Edits to an antibody Fv directed at KhpA

The target is the bacterial RNA-binding protein KhpA: MVTMEEELIAYIARALVDRPGEVTVTKSPGEGLEILQLRVASEDVGKVIGKHGRIARALRTLLSASAHASQTRYALEIID

The starting Fv, with VH and VL each numbered sequentially, is: VH: DVQLQESGPGLVKPSQSLSLTCSVTGYSITDGGRWNWIRQFPGNKLEWMGYINFNGGIEYNPSLKNRVSITRDTSKNQFFLKLNSVTAEDTARYYCTRRRSAAEYWGQGTLVTVSA VL: DIVMTQSQKFMSTSVGDRVSITCKASQNVLFSLAWYQQKPGQSPKLLIYSAVFRNTGVPDRFTGSGSGTDFTLTINNMKSEDLADYFCQQRFDYVMTFGAGTKLELK

The two are predicted to dock like this:
Amino acid sequence: MVTMEEELIAYIARALVDRPGEVTVTKSPGEGLEILQLRVASEDVGKVIGKHGRIARALRTLLSASAHASQTRYALEIID
Amino acid sequence: DVQLQESGPGLVKPSQSLSLTCSVTGYSITDGGRWNWIRQFPGNKLEWMGYINFNGGIEYNPSLKNRVSITRDTSKNQFFLKLNSVTAEDTARYYCTRRRSAAEYWGQGTLVTVSA
Amino acid sequence: DIVMTQSQKFMSTSVGDRVSITCKASQNVLFSLAWYQQKPGQSPKLLIYSAVFRNTGVPDRFTGSGSGTDFTLTINNMKSEDLADYFCQQRFDYVMTFGAGTKLELK
């Protein structure tokens, strides 16, 4: 079952990359904190990390913003 | 298994350049990952110096004030550190590492002493 | 730079004890926190990533907790092979910074 947070990260990543069909987001189950693993085409990794990591940091901040109402919090891992 | 090994001169005079090589076996430096230089000072403080990633992209620690240069030779599966204008404060054990996602491999480190 | 503070430089412990090592970040790093173990003469070894997840091969007596600015590494049932230096590292900013370390010693 795909969560709102998985769909959000996948949607943003597909908008940033040259090969959107190779974008996948998977989730590692946990108790109260789960890891979303973002995979993109190897040549697109820099596009989801961004210069000085700015895109990756923005994605992590967006995920953190759901904490007020969320029963599950998410850490983001970009697979390179 | 991935293995990283640092090599280079152990003694460098002040104002000269420090040059180190990381030789990588068991994984191609162009197949993935970020290939870092990290140093550990006397007293154990660790400092990330920079990386070159598998696509050739580079990031440097701004605290090194453009003294640092990281390059690679993909045909030899090696990447390199150059640190210019060294002083005694650059005396440290220098490690090369690979970070891929959360996983990390570290070399054994090589001691570099900067002394007159 | 994000400053990582490990307020205890040394901690005395005994085999079998529960030990907690703390790390404080100068700003919110969310869950982007790693813990390393370093034994004399060896390279640092990654123990915990994303604040709470054990790296492959790390015994389950090592537990990471915390988020934001305050983080803890806990060792349950301390063993003699756990005598080492322990470092935290933030991975939130691209300039990744480390704490100064906490050395675990026998009483």
């Amino acid at each position: 079952m795909v969560t709102m947070e998985e769909e959000l990260i996948a949607y943003i990543a597909r908008a940033l990359v040259d090969r959107p069909g190779e974008v996948t987001v998977t989730k590692s189950p946990g108790e109260g904190l789960e890891i979303l693993q973002l995979r993109v085409a190897s040549e697109d990794v820099g596009k989801v990390i961004g210069k000085h990591g700015r895109i990756a940091r923005a994605l992590r901040t967006l995920l953190s913003a759901s904490a007020h109402a969320s029963q599950t919090r998410y850490a983001l891992e970009i697979i390179d | 298994d991935v293995q990283l090994q640092e090599s280079g001169p152990g003694l460098v005079k002040p104002s000269q350049s420090l040059s180190l090589t990381c030789s990588v076996t068991g994984y191609s430096i162009t197949d993935g990952g970020r290939w870092n230089w990290i140093r550990q000072f006397p007293g154990n403080k660790l400092e990330w110096m920079g990386y070159i990633n598998f696509n050739g992209g580079i990031e440097y620690n701004p605290s090194l004030k453009n003294r640092v240069s990281i390059t690679r030779d993909t045909s030899k599966n090696q990447f390199f550190l150059k640190l210019n204008s060294v002083t005694a404060e650059d005396t440290a054990r220098y490690y090369c590492t690979r970070r891929r996602s959360a996983a990390e491999y570290w070399g054994q480190g090589t001691l570099v002493t900067v002394s007159a | 730079d994000i400053v990582m503070t490990q307020s205890q430089k040394f901690m005395s412990t005994s085999v079998g004890d529960r030990v907690s090592i703390t790390c404080k970040a100068s700003q919110n790093v969310l869950f982007s926190l790693a813990w390393y173990q370093q034994k004399p003469g060896q390279s640092p070894k990654l123990l915990i990533y994303s604040a709470v997840f054990r790296n492959t091969g790390v015994p389950d007596r090592f537990t990471g907790s915390g988020s934001g600015t305050d983080f803890t590494l806990t060792i349950n049932n301390m063993k003699s092979e756990d005598l080492a230096d322990y470092f935290c590292q933030q991975r939130f900013d691209y300039v990744m910074t480390f704490g100064a370390g906490t050395k675990l010693e026998l009483k």

All structures and binding effects described here are computed, not measured.

With VH R34Y, the first design is predicted to grip the target far worse than the starting Fv, which serves as the initial reference. In CDR-H1, Arg34 forms a salt bridge with target Asp80. Tyrosine cannot supply that charge, which may explain why the variant has no reliable bound structure.

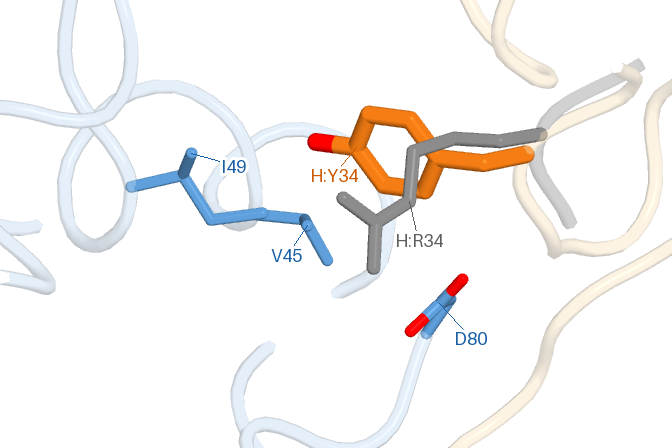
VH R34Y near target Val45, Ile49 and Asp80, with the old side chain in gray, the new one in orange and target residues in blue. The close-ups each come from a single predicted structure, whose polar contacts are dashed; some don't hold up in repeat predictions, and the text doesn't count them.

The second design, VL Y49T with VL Y94W, is predicted to destabilize the complex severely. Framework Tyr49 rests against target Ile35, while Tyr94 in CDR-L3 lies against target His52 and hydrogen-bonds to it. Threonine shortens the first side chain, and tryptophan enlarges the second and removes its hydroxyl. The variant cannot be placed with confidence, and either edit could be responsible.

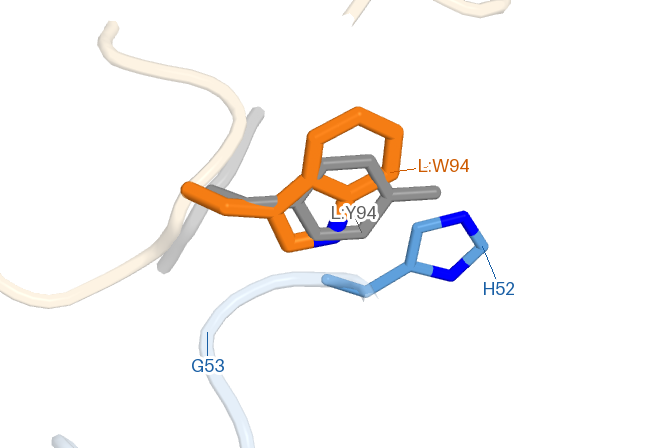
VL Y94W beside target His52 and Gly53.

With VL F31Y, predicted binding comes out about equal to the reference. The CDR-L1 ring keeps its contacts with target Leu33 and Arg73 and adds a hydrogen bond to Arg73, while VL Phe53 gains contact with target Glu34. The new bond may only repay the cost of taking polar groups out of water. The edit is not kept.

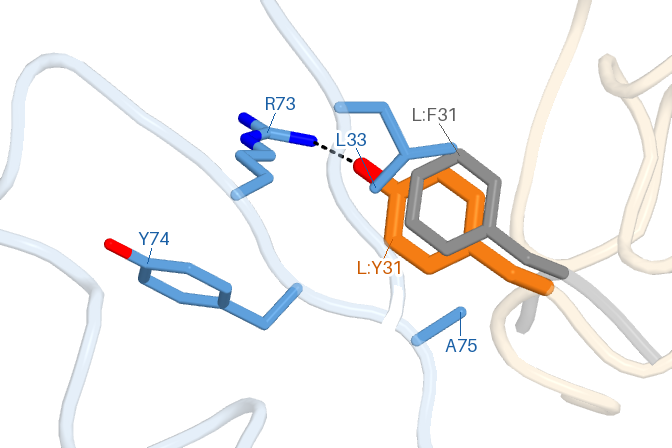
VL F31Y among target Leu33, Arg73, Tyr74 and Ala75.

Following VL V52L and VL F53V, the modelled complex shows improved binding. In CDR-L2, Leu52 packs against target Leu33 as valine did. Val53 only grazes target Leu33 and Ile35, where phenylalanine packed, and VL Tyr49 loses its packing with Ile35. These thinner contacts do not explain the gain, and neither edit is isolated. This design becomes the reference.

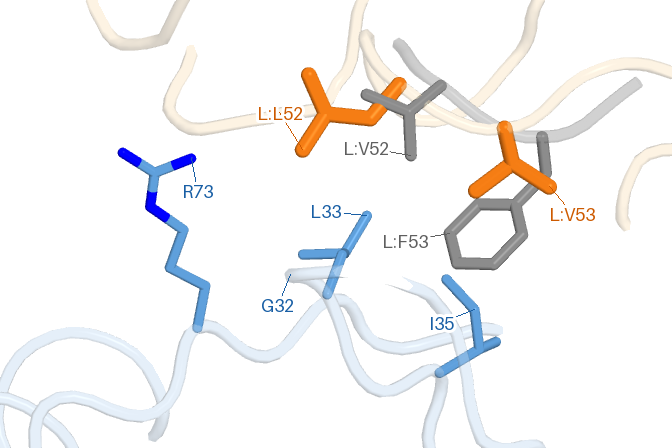
VL V52L and F53V near target Gly32, Leu33, Ile35 and Arg73.

Relative to the new reference, VL F92G with VL Y94F weakens the predicted association. In CDR-L3, glycine gives up nearly all the packing of Phe92 against target Arg57, whereas Phe94 still meets target His52. Hydrogen bonds from VH Glu59 to His52 and from VH Ser101 to target Asp80 also disappear. The lost ring at position 92 is a plausible cause, though the pairing leaves this open.

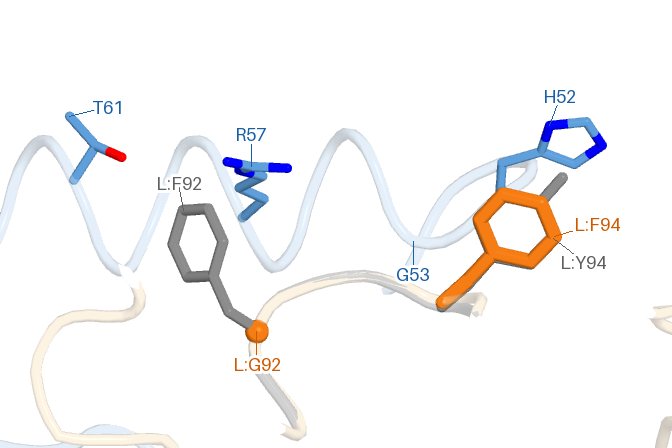
VL F92G and Y94F with target His52, Gly53, Arg57 and Thr61.

With VH R34H and VH A102K, the binder is expected to grip the target worse. His34 replaces the salt bridge to target Asp80 with a hydrogen bond, and the backbone hydrogen bond between VH Ser101 and Asp80 is lost. In CDR-H3, Ala102 only brushed target Glu77, and the longer lysine merely skims Ser28, Gln37 and Glu77. Its charge thus appears to offer little compensation.

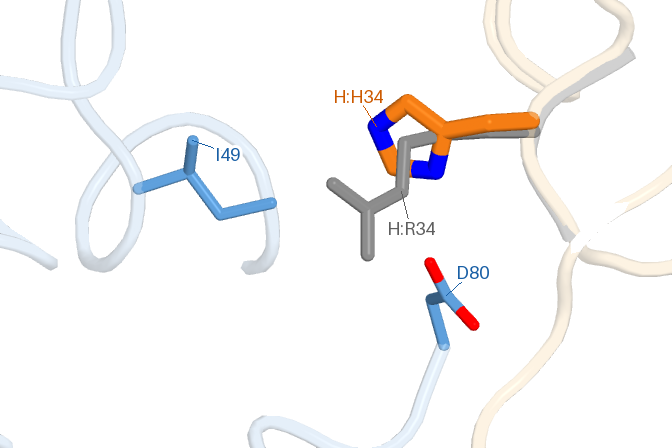
VH R34H next to target Ile49 and Asp80.

VH R34Y, now made on the current reference, greatly destabilizes the modelled complex. This time Tyr34 settles against target Val45 and Ile49, without the salt bridge to Asp80. VH Phe54 and Ser101 also lose contacts with Asp80, although VL Ser50 gains a hydrogen bond to target Glu77. Hydrophobic packing seems a poor substitute for the charge pair.

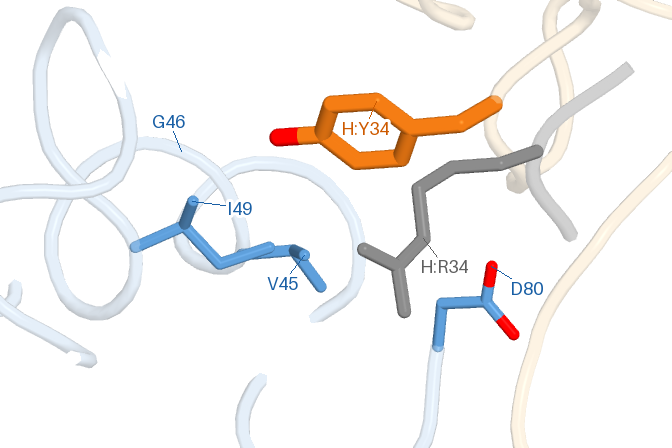
VH R34Y with target Val45, Gly46, Ile49 and Asp80.

With VH S101P, computed binding comes out weaker than for the reference. Ser101 in CDR-H3 makes a hydrogen bond to target Glu77 and a backbone hydrogen bond to Asp80. Proline trades these for packing against target Glu77 and Ile79, and VH Arg100 loses its contact with Asp80. Lacking both a hydroxyl and an amide hydrogen, proline probably suits this acidic stretch poorly.

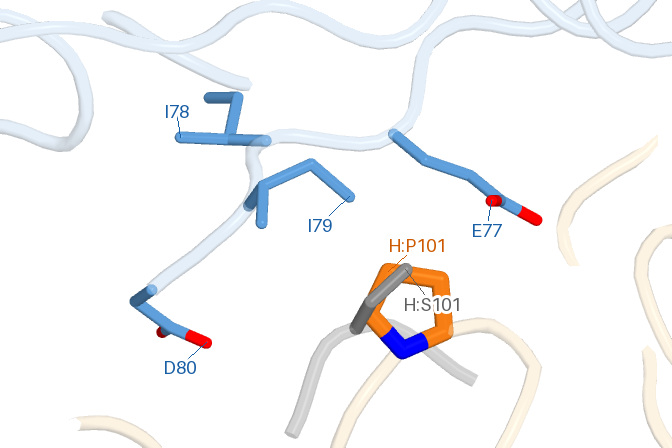
VH S101P alongside target Glu77, Ile78, Ile79 and Asp80.

Following VL F31Y and VL F92M, the complex shows improved predicted binding. Tyr31 again adds a hydrogen bond to target Arg73 while keeping the ring's packing, and Met92 takes over the contact with target Arg57. Since F31Y alone was neutral, flexible methionine may be the contributor, fitting better along the arginine, but that earlier comparison used a different reference. Both edits are carried forward.

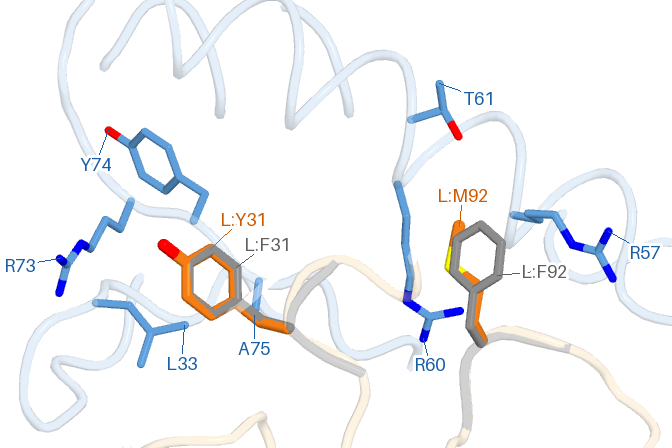
VL F31Y and F92M with target residues including Leu33, Arg57, Arg60 and Arg73.

Relative to this reference, VL Y49W with VL M92W leaves the predicted association essentially unaltered. Trp49 packs against target Ile35 and Glu77, where tyrosine only grazed Glu77, and Trp92 extends the contact with target Arg57 to Arg60. The added bulk brings no evident net benefit, so neither edit is retained.

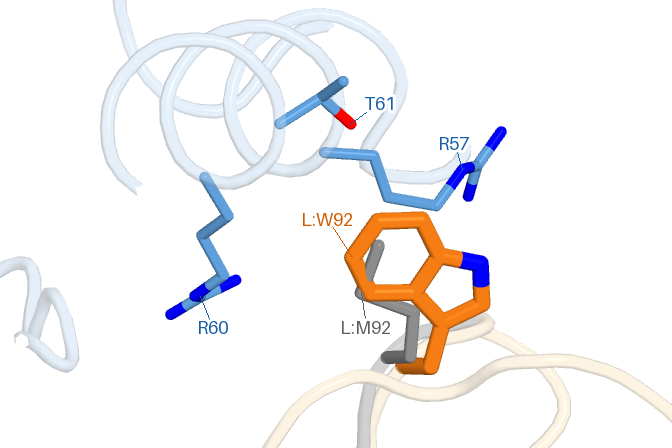
VL M92W beside target Arg57, Arg60 and Thr61.

With VH R100V, the binder is predicted to grip the target far worse. Arg100 in CDR-H3 lies against target Asp80, which valine scarcely reaches. VL Leu52 also loses contact with target Gly32, while VL Tyr94 gains a hydrogen bond to target His52. Arginine's length, and perhaps its positive charge near the aspartate, appear to matter even without a salt bridge.

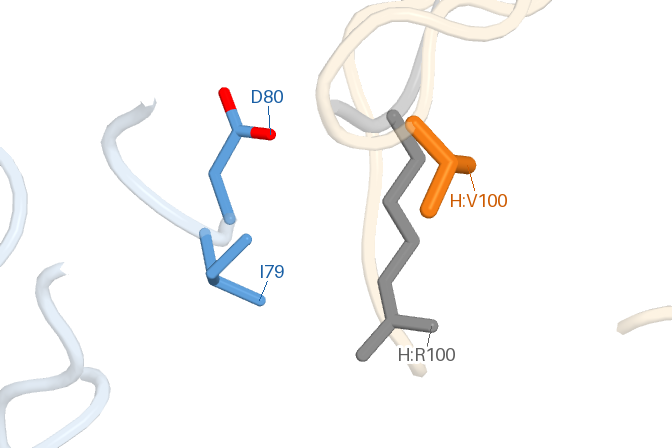
VH R100V near target Ile79 and Asp80.

The predicted outcome of VL L30D with VL D93M is a greatly destabilized complex. In the reference, Leu30 in CDR-L1 rests on the helical target residues Arg60 and Ser64, and Asp93 in CDR-L3 forms a salt bridge with target Arg57. The edits put a charge at a packing site and remove one from an ion pair. No reliable bound structure emerges, and their effects cannot be separated.

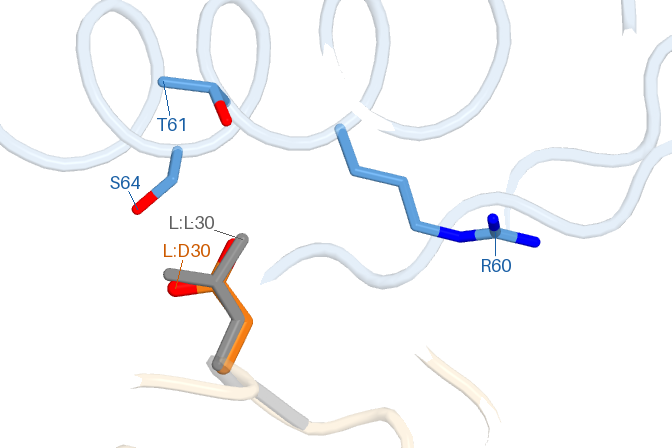
VL L30D, overlaid on the reference's pose, with target Arg60, Thr61 and Ser64.

With VL S32E, predicted binding comes out stronger than for the reference. Ser32 in CDR-L1 hardly reaches target Arg60, whereas glutamate packs against it and forms a salt bridge. Greater reach and complementary charge are the likely reasons for the gain, and this design becomes the reference.

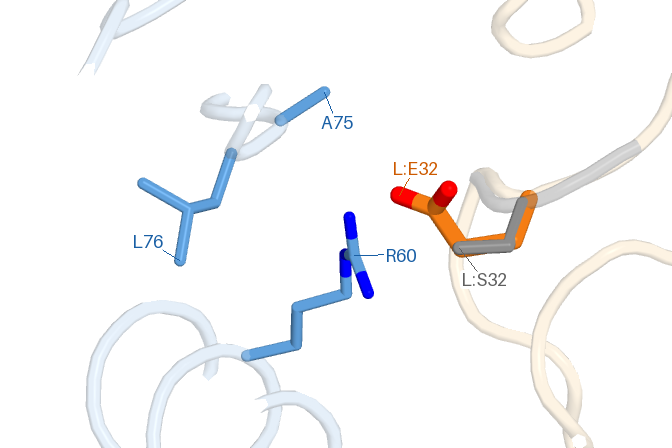
VL S32E with target Arg60, Ala75 and Leu76.

Following VH F54D and VH S101N, the modelled complex shows impaired binding. Phe54 in CDR-H2 covers target Ser42, Val45 and Asp80, but aspartate keeps only slight contact with Ser42. Asn101 touches target Glu77 without serine's hydrogen bond. VH Asn55 and Glu59 lose hydrogen bonds to target Ser42 and His52, respectively, and VL Leu52 parts from target Gly32. Either edit may contribute, and an added negative charge near Asp80 is probably unfavorable.

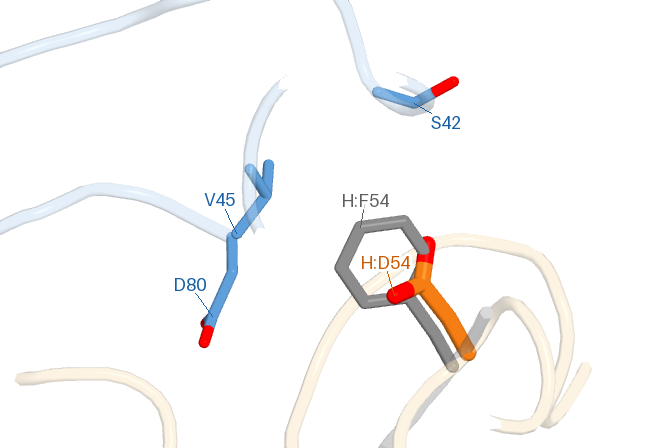
VH F54D near target Ser42, Val45 and Asp80.

Relative to the reference, VH R34F with VL E32Q sharply weakens the predicted association. Phe34 packs against target Ile49 and Asp80, and Gln32 packs and hydrogen-bonds with target Arg60, but neither retains a salt bridge. The backbone bond from VH Gly33 to Asp80 is lost, as is the contact of VL Leu52 with target Gly32. A new salt bridge from VH Arg100 to Asp80 and a hydrogen bond from VL Ser50 to target Glu77 apparently cannot make up the difference.

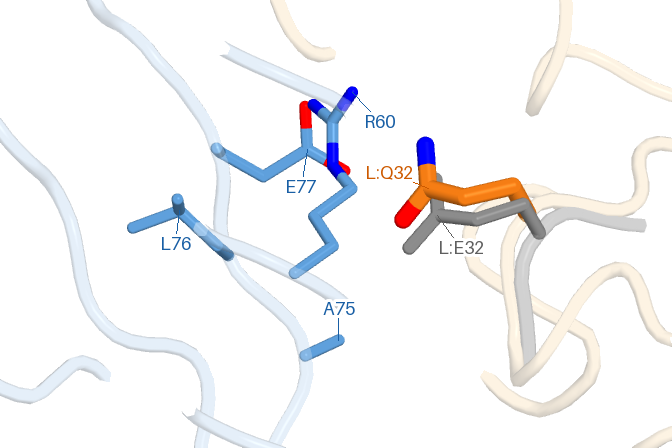
VL E32Q with target Arg60, Ala75, Leu76 and Glu77.

With VH G32F, the binder is expected to grip the target far worse. Phenylalanine in this CDR-H1 position packs against target Asp80, which glycine only skimmed. However, VH Arg100 loses its own contact with Asp80, VH Glu59 loses a hydrogen bond to target His52, and VL Leu52 leaves target Gly32. The ring may crowd the site or alter a loop shape that depends on glycine.

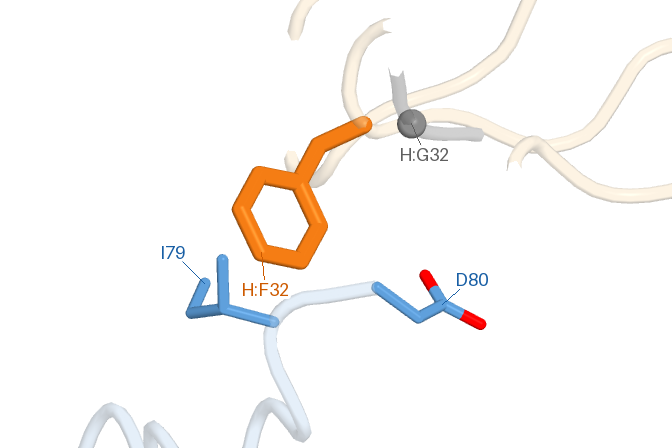
VH G32F beside target Ile79 and Asp80.

VH R34N together with VH R100N is predicted to destabilize the complex. Both short, neutral asparagines make only marginal contact with target Asp80, giving up the salt bridge of Arg34 and the packing of Arg100. VH Glu59 and VL Leu52 lose the same contacts as in the preceding design. The result is consistent with a preference for long, positive side chains around Asp80.

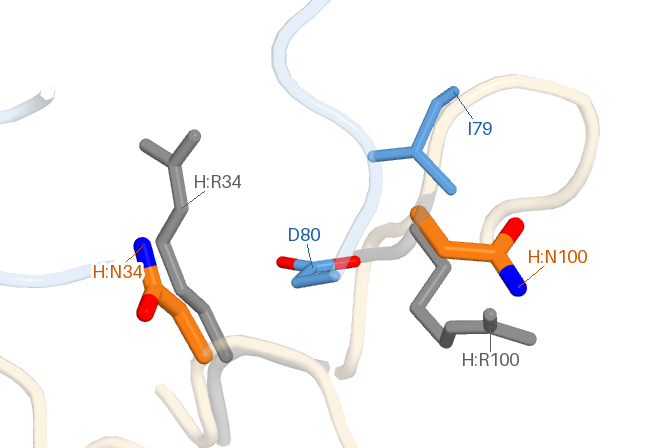
VH R34N and R100N near target Ile79 and Asp80.

With VH G33L and VL V53Y, computed binding comes out far weaker than for the reference. Gly33 makes a backbone-to-backbone hydrogen bond with target Asp80, and Val53 lightly touches target Gly30, Glu31, Leu33 and Ile35. Both edits add bulk that may not fit, but the variant has no dependable placement, so the cause is unresolved. The reference stands.

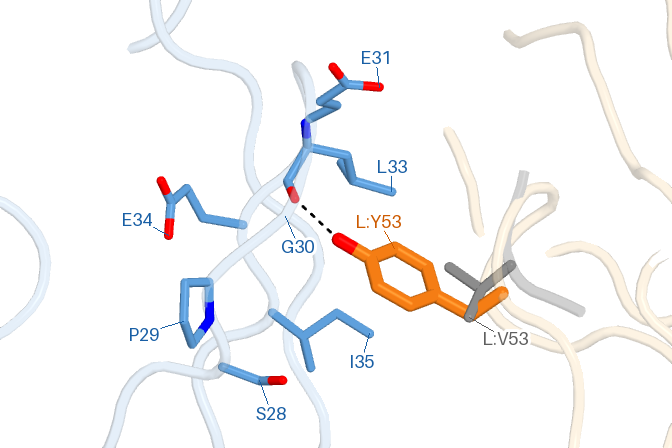
VL V53Y with target residues including Gly30, Glu31, Leu33 and Ile35.

The best design overall carries VL F31Y, S32E, V52L, F53V and F92M, with VH unchanged. Its interface is modelled with confidence, and it is predicted to bind far better than the starting Fv.

Its sequence is: VH: DVQLQESGPGLVKPSQSLSLTCSVTGYSITDGGRWNWIRQFPGNKLEWMGYINFNGGIEYNPSLKNRVSITRDTSKNQFFLKLNSVTAEDTARYYCTRRRSAAEYWGQGTLVTVSA VL: DIVMTQSQKFMSTSVGDRVSITCKASQNVLYELAWYQQKPGQSPKLLIYSALVRNTGVPDRFTGSGSGTDFTLTINNMKSEDLADYFCQQRMDYVMTFGAGTKLELK

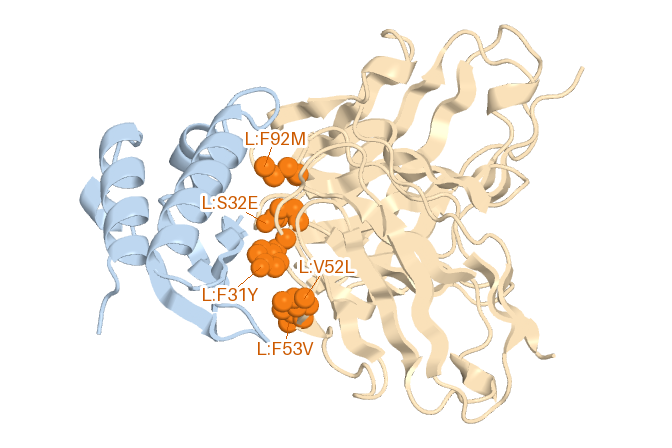
The whole final complex, with the target in pale blue, the binder in pale orange and side chains that differ from the start as orange spheres.

The predictions favor a binder that surrounds target Asp80 with long, positive side chains at VH 34 and 100, an aromatic ring at VH 54 and the backbone of VH Gly33. Every design that replaces either arginine loses predicted binding. Hydrogen bonds from VH Ser101, Asn55 and Glu59 to target Glu77, Ser42 and His52, respectively, complete this side of the interface.

On VL, the predictions favor acidic Glu32 and Asp93 opposite target Arg60 and Arg57, flanked by nonpolar Leu30 and Met92. An aromatic residue at VL 31 meets target Leu33 and Arg73, and the VL Leu52–Val53 pair suits the loop around Leu33. In the final model, VL Tyr94 rests on target His52, and the unedited VL Arg54 forms a salt bridge with target Glu31. The predictions argue against trading salt bridges for hydrophobic contact, enlarging VH Gly32 or placing proline at VH 101. Less certainly, because the evidence comes from paired edits, they also disfavor bulk at VH 33, aspartate at VH 54 or VL 30, and glycine at VL 92.